# Minibinder design review: the L7Ae-like protein

The target was the 50S ribosomal protein L7Ae-like protein from Bacillota.

Target sequence: MFLECKERILVGEPDLKTKKKKVIGLKQTLRAIQQNKSCVVYLANDVDEHIIRRLKMACHGKDVKIVITQVGRKELGQICRIDVSAAVVALVQE

Starting binder sequence: SSPEEILKTFEKLLKENPVKAYQFYKKHGKKIKSKKIKREIKELVKKNADPDNDGYAALKDAVNQ

Modelled complex:
């Protein structure tokens, strides 16, 4: 009865309609996780494997959900309404 | 806004998130003509590397044009 299910990565569509704070980037997301903030982390389908590994390591015992989207980083950036690509987008509960 | 004020705001945004710094640079930073301030911007970007943030990659390319 340990936290293996919290390391499970889901596949799904990005749900960015919430009013939660958007945090772009791996380093910025890891900082929110380290601060024990509740996070849903959306990953572009072309995200580098090392980013996935670091997120899995950081989410142990944390209220973090990881979702691999079906869109690449260019499209994910467009959905976030920023003028850059985004491989990592976290929705953070303040 | 003076080039010095732009630099100060840029540094603040860069430390918060490279995406914000990139967006600010596109609006305000490209207009800077001072070679000294342009060099300081490049050094700040180097000092605050964040290679896994796509905004950093975009910013790095923009400041080195």
């Amino acid at each position: 009865m340990f936290l293996e299910c919290k390391e499970r990565i889901l596949v799904g569509e990005p749900d960015l309609k919430t009013k939660k704070k958007k945090v772009i980037g791996l380093k910025q997301t890891l900082r929110a996780i380290q601060q024990n903030k509740s996070c849903v982390v959306y990953l572009a389908n072309d995200v580098d494997e090392h980013i996935i590994r670091r997120l899995k390591m950081a989410c142990h015992g944390k209220d973090v959900k990881i979702v691999i989207t079906q869109v690449g980083r260019k499209e994910l950036g467009q959905i976030c309404r920023i003028d850059v690509s985004a491989a990592v987008v976290a929705l953070v509960q303040e | 806004s003076s080039p010095e004020e732009i630099l100060k705001t840029f540094e603040k945004l860069l430390k918060e998130n490279p995406v914000k710094a990139y967006q600010f640079y596109k609006k305000h930073g490209k207009k800077i003509k001072s070679k000294k301030i342009k060099r300081e911007i490049k050094e700040l970007v180097k000092k605050n590397a964040d290679p896994d943030n796509d905004g950093y990659a975009a910013l790095k390319d923009a400041v080195n044009q």

Every structure and outcome here was computed, and none rests on a binding measurement.

## 1. Leu44→Ala + Asn48→Tyr

Neither binder residue, both in helix 3, had lasting contact with the target. The candidate scored far below the starting design and yielded no reliable binding pose. The contacts did not explain the drop.

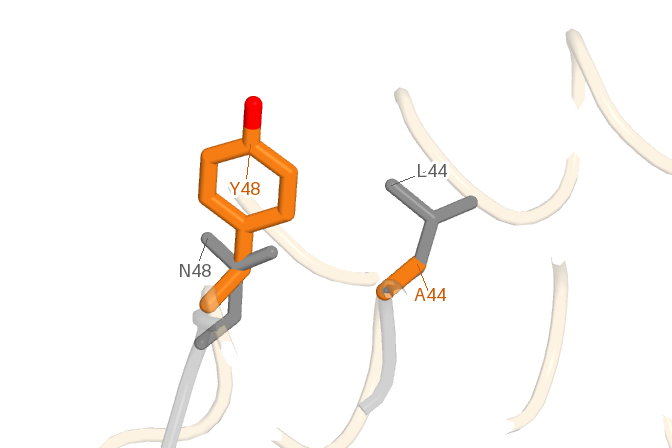
Leu44→Ala + Asn48→Tyr overlaid on the earlier pose, with old side chains gray, new ones orange and no target residue (blue in other close-ups) near enough to draw. Each close-up shows one of several predicted models, with close polar atoms joined by dashes; some don't hold up in repeat predictions, and the text doesn't count them.

## 2. Pro18→Thr + Asn53→Asp

Binder Pro18, in helix 2, grazed target Gln28, while loop residue Asn53 hydrogen-bonded to Gln28 and the target's Ile24 backbone. The candidate was predicted to bind more tightly and became the working design.

Thr18 made no persistent contact. Asp53 hydrogen-bonded to the backbone of target Leu26 and Lys27 and leaned against Lys27. Backbone NH groups at the start of a helix suit a carboxylate, which may explain the gain, although neither swap was tested alone. Elsewhere, binder Lys15, Asn17 and Asn48 gained hydrogen bonds, while Val19, Tyr22 and Asp50 lost some packing.

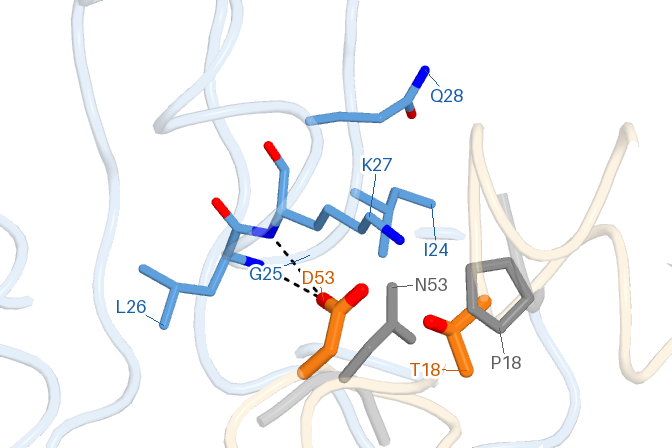
Asn53→Asp + Pro18→Thr, with target residues Ile24 through Gln28.

## 3. Glu16→Ala + Asp50→Ser + Asp54→Leu

Binder Glu16, in helix 1, had a backbone hydrogen bond to target Arg31. In the binder's loop, Asp50 formed a salt bridge with target Arg54, and Asp54 nestled against target Gly25, Ala86 and Ala87, hydrogen-bonding to the Ala87 and Val88 backbone.

The swaps were predicted to destabilize the complex severely, and no dependable pose emerged. Removing three negative charges may have hurt, especially where leucine could not replace Asp54's hydrogen bonds.

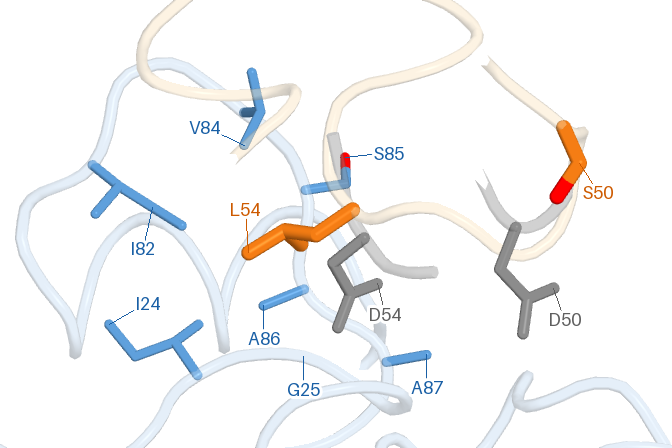
Asp54→Leu + Asp50→Ser, with target residues including Gly25, Ala86 and Ala87.

## 4. Tyr22→Val + Asp54→Asn

Binder Tyr22, in helix 2, rested on target Val84, and Asp54 held the target's Ala87 and Val88 backbone. This candidate scored far below the working design, with its placement uncertain. Asparagine keeps aspartate's shape but loses the charge, and valine has less reach than tyrosine, so either swap could have been responsible.

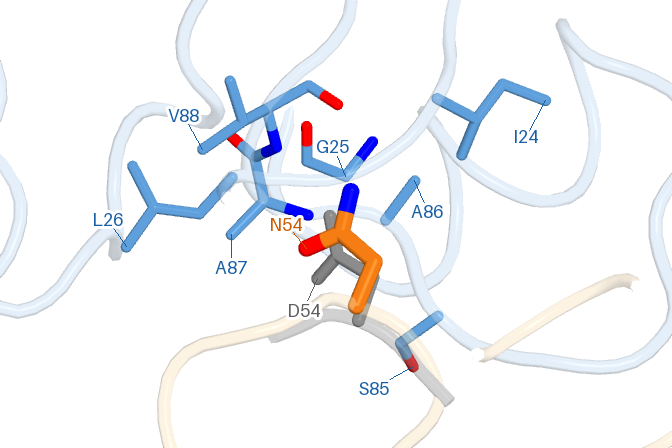
Asp54→Asn overlaid on the earlier pose, with target residues including Gly25, Ala87 and Val88.

## 5. Asn48→His + Asp52→Asn

Binder Asn48 had a backbone hydrogen bond to target Lys27. Loop residue Asp52 lay against target His50 and Ile51, hydrogen-bonding to His50 and forming a salt bridge with Arg54. Predicted binding was much weaker, and the model found no convincing pose. Neutral Asn52 could not keep the salt bridge, though His48 may also have contributed.

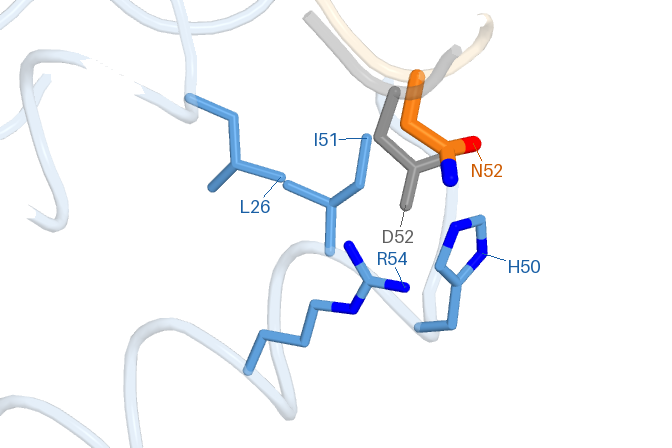
Asp52→Asn, with target Leu26, His50, Ile51 and Arg54.

## 6. Glu16→His + Ala58→Leu

Binder Glu16 had its backbone bond to target Arg31, and Ala58, in helix 4, just brushed target Val84. Together the swaps were predicted to diminish binding. His16 kept the bond and Leu58 packed against Val84, so the contacts offered no clear cause. Losing a negative charge near Arg31 was one possibility.

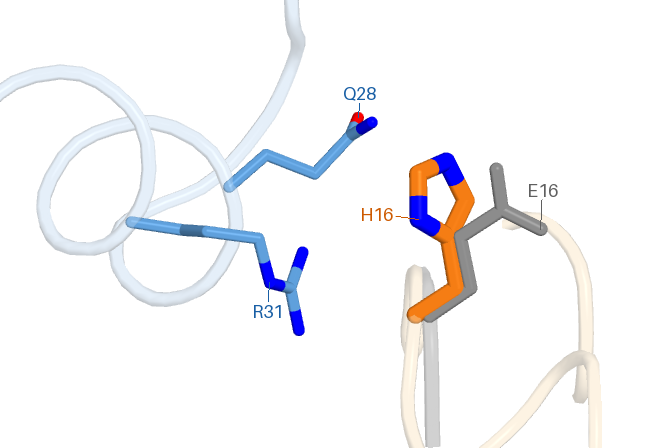
Glu16→His, with target Gln28 and Arg31.

## 7. Glu16→Asn + Asp54→Ile

Both binder residues made backbone-mediated hydrogen bonds, Glu16 with target Arg31 and Asp54 with target Ala87 and Val88. The candidate scored far below the working design and could not be placed reliably. A branched, nonpolar side chain at 54 probably left the target's backbone without a partner, though Asn16's share was unknown.

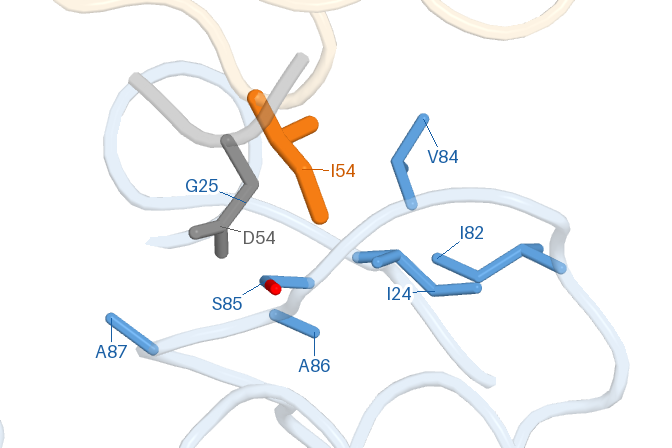
Asp54→Ile, with target residues including Gly25, Ala86 and Ala87.

## 8. Lys26→Arg + Asp53→Tyr

Binder Lys26, in helix 2, formed a salt bridge with target Asp83, while Asp53 gripped the backbone of target Leu26 and Lys27. A large loss of binding was predicted, with no trustworthy pose. Arginine preserved the positive charge, making the bulky, neutral Tyr53 the likelier cause.

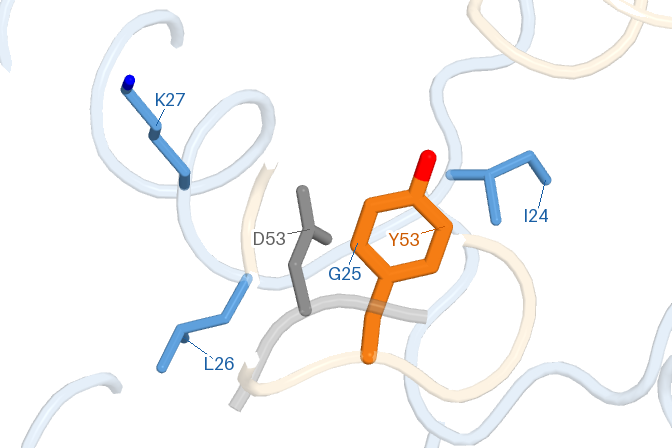
Asp53→Tyr, with target Ile24, Gly25, Leu26 and Lys27.

## 9. Leu14→Ile + Val19→Ala

Binder Leu14, in helix 1, had a backbone hydrogen bond to target Lys27, and Val19, in helix 2, sat against target Val84. These conservative swaps were predicted to destabilize the complex greatly, leaving its arrangement unresolved. Alanine may have been too small to cover Val84, but an effect of Ile14 could not be excluded.

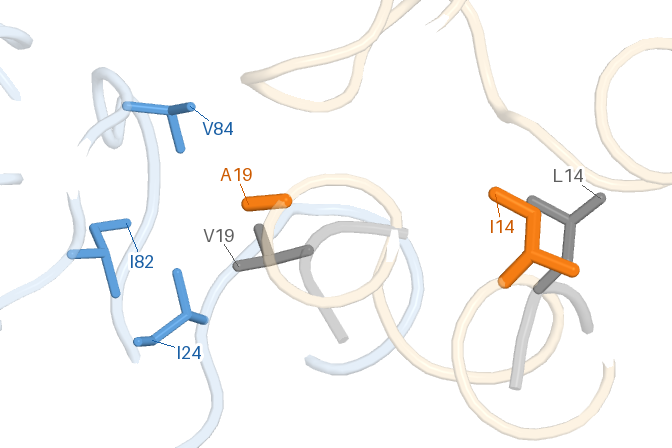
Val19→Ala + Leu14→Ile, with target Ile24, Ile82 and Val84.

## 10. Leu14→Ile + Gln23→Lys + Asp50→Phe

Binder Leu14 bonded to target Lys27, Gln23 in helix 2 skimmed target Ile82 and Asp83, and Asp50 paired with target Arg54. The candidate scored far below the working design. With three swaps and no credible pose, the cause remained open, though Ile14 had now appeared in two large drops.

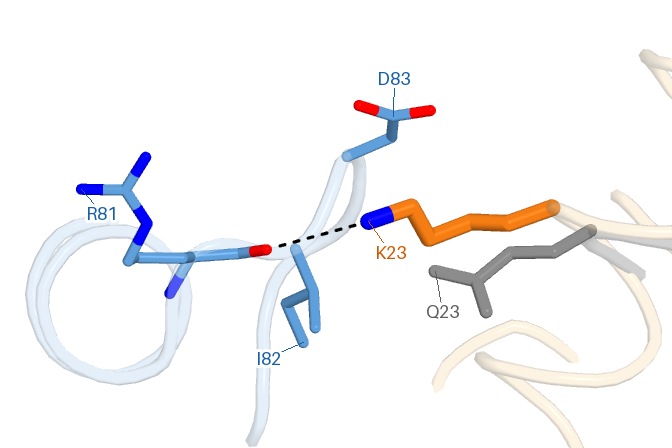
Gln23→Lys, with target Arg81, Ile82 and Asp83.

## 11. Asp54→Ala + Ala58→Ile

Binder Asp54 hydrogen-bonded to the target's Ala87 and Val88 backbone, and Ala58 lightly touched target Val84. The candidate was predicted to bind far more weakly, and its pose was uncertain. Alanine adds no bulk, so lost hydrogen bonds seemed likelier than crowding at 54, although Ile58 may have hurt too.

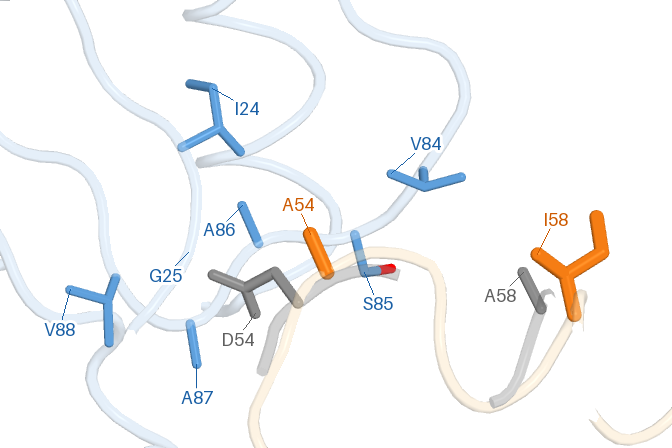
Asp54→Ala + Ala58→Ile, with target residues including Val84, Ala87 and Val88.

## 12. Leu14→Val + Asp50→Trp

Binder Leu14 had its backbone bond to target Lys27, and Asp50 its salt bridge with target Arg54. The pair was predicted to boost binding and entered the working design.

Val14 only grazed Lys27, but Trp50 spread across target Leu26, Lys27 and Leu30. Binder Asp52 and Asp53 lost some packing. Covering the leucines and the lysine's hydrocarbon stem plausibly outweighed the lost salt bridge, particularly as Asp52 still paired with Arg54. Aromatic character alone was no guarantee, since Phe50 had fared poorly with different companion swaps.

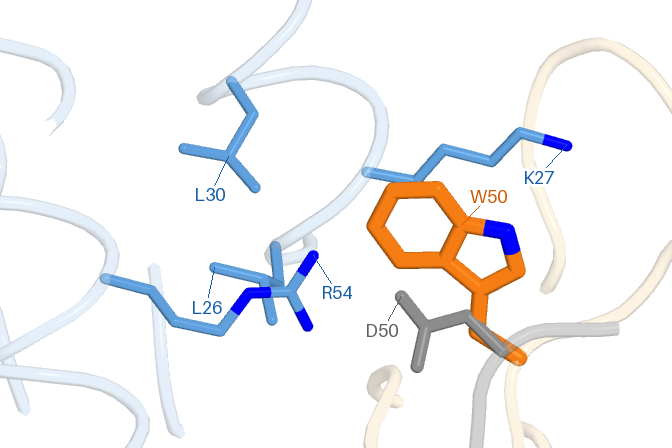
Asp50→Trp, with target Leu26, Lys27, Leu30 and Arg54.

## 13. Asp53→Phe + Asp54→Lys

Binder Asp53 lay against target Gly25 and Leu26, bonding to the latter's backbone, while Asp54 held target Ala87 and Val88. Predicted binding fell sharply, and no reliable pose remained. Neither a phenyl ring nor a positive amine can accept backbone hydrogen bonds, so both anchors were probably lost.

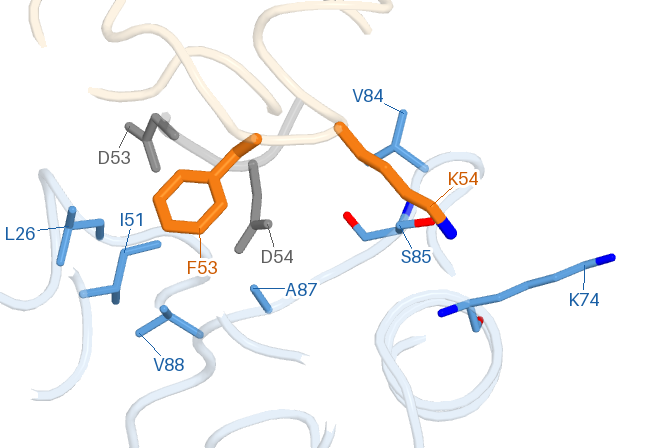
Asp54→Lys + Asp53→Phe overlaid on the earlier pose, with target residues including Leu26, Ala87 and Val88.

## 14. Asn17→Asp + Glu40→Lys + Leu44→Ala

Binder Asn17, in a loop, hydrogen-bonded to the target's Ile24 backbone and touched target Gln28. Glu40 and Leu44, in helix 3, made no lasting contact. The candidate scored above the working design and replaced it.

Asp17 traded the Ile24 bond for one to Gln28, whose amide suits a carboxylate. Binder Val19 gained packing with target Ile82, and Asp53 with target Lys27. Lys40 and Ala44 stayed clear of the target, but indirect effects were possible. Ala44's presence here suggested that Tyr48 had caused the first candidate's drop.

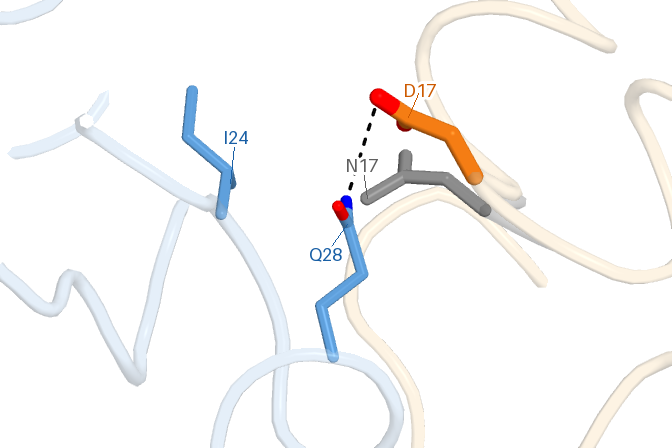
Asn17→Asp, with target Ile24 and Gln28.

## 15. Glu16→Arg + Asp52→Trp

Binder Glu16 now only brushed target Gln28 and Arg31, while Asp52 engaged target His50 and Arg54. The swaps were predicted to destabilize the complex substantially.

Arg16 lay against Arg31, bringing like charges together. Trp52 merely skimmed target Leu26, His50, Ile51 and Arg54, losing both the hydrogen bond and the salt bridge. Either change could explain the drop.

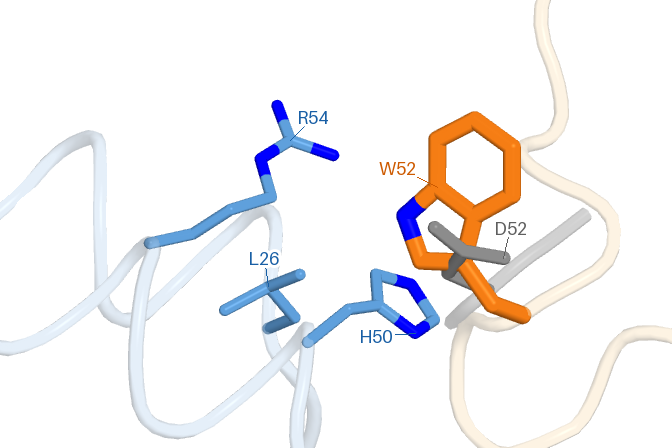
Asp52→Trp, with target Leu26, His50 and Arg54.

## 16. Lys15→Phe + Gln23→Gly + Trp50→His

Binder Lys15, in helix 1, had a backbone hydrogen bond to target Lys27. Gln23 grazed target Ile82 and Asp83, and Trp50 covered target Lys27 and Leu30. Much weaker binding was predicted.

Phe15 kept the bond, Gly23 lost contact and His50 hardly reached Lys27. The smaller, more polar ring probably left Leu30 exposed, and glycine may have loosened helix 2.

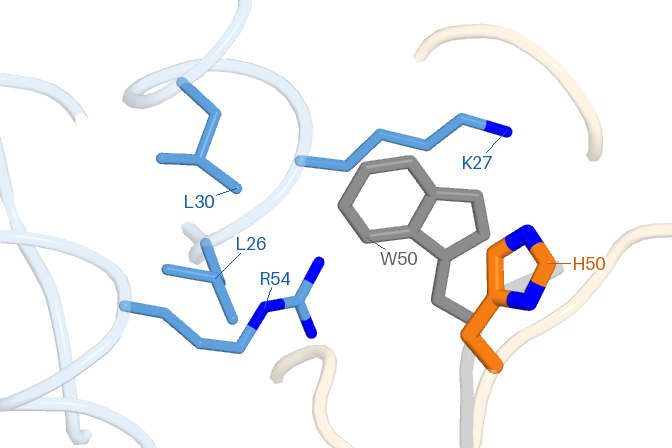
Trp50→His, with target Leu26, Lys27, Leu30 and Arg54.

## 17. Glu16→Leu + Asp53→Glu

Binder Glu16 lightly touched target Gln28 and Arg31, and Asp53 bonded to the backbone of target Leu26 and Lys27. The candidate scored far below the working design and lacked a dependable pose. Glutamate kept the charge, but its extra carbon may have misplaced the carboxylate. Leu16 could also have contributed.

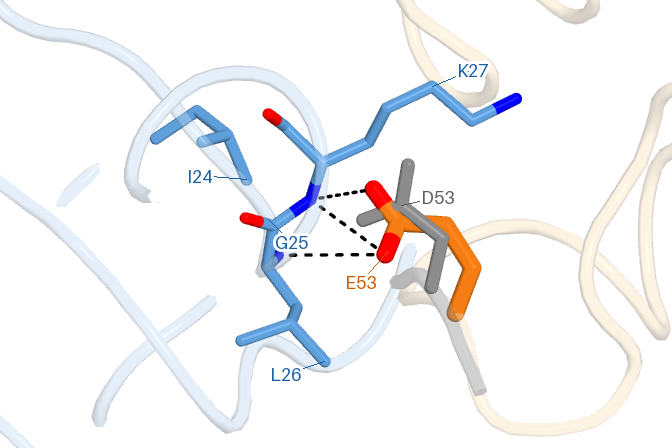
Asp53→Glu, with target Ile24, Gly25, Leu26 and Lys27.

## What the predictions favored

Candidate 14 was the best overall, scoring far above the start with a confidently predicted interface. It carried Leu14→Val + Asn17→Asp + Pro18→Thr + Glu40→Lys + Leu44→Ala + Asp50→Trp + Asn53→Asp.

Final binder sequence: SSPEEILKTFEKLVKEDTVKAYQFYKKHGKKIKSKKIKRKIKEAVKKNAWPDDDGYAALKDAVNQ

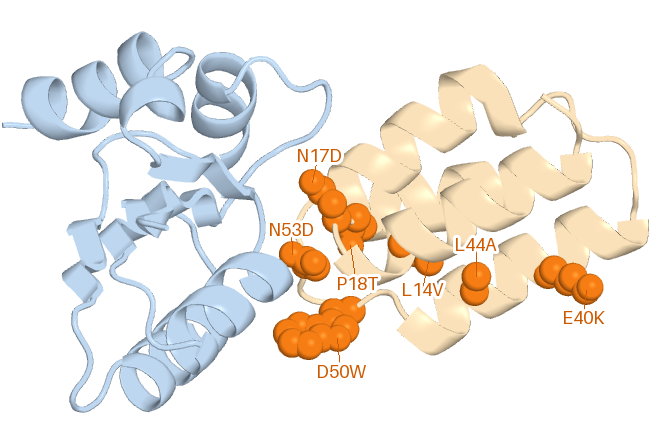
The final complex, with the target pale blue, the binder pale orange and side chains that differ from the start as orange spheres.

The predictions favored three consecutive aspartates in the binder's loop. Asp52 paired with target His50 and Arg54, Asp53 held the backbone of target Leu26 and Lys27, and Asp54 held that of target Ala87 and Val88. Beside them, a broad ring at binder position 50 covered target Lys27 and Leu30.

Around that core, the favored design used Asp17 to bond with target Gln28, hydrophobic Val19 and Tyr22 to cover target Val84, and positive Lys26 to meet target Asp83. Binder positions 15 and 48 added backbone bonds to target Lys27.

Because swaps always came in groups, the cautions apply to single positions only by inference. The predictions argued most consistently against replacing the three aspartates, even with asparagine at 52 or 54 or glutamate at 53. They also disfavored candidates that shrank Val19, Tyr22 or Trp50, replaced Glu16, put isoleucine at 14, or added bulk at 48 or 58.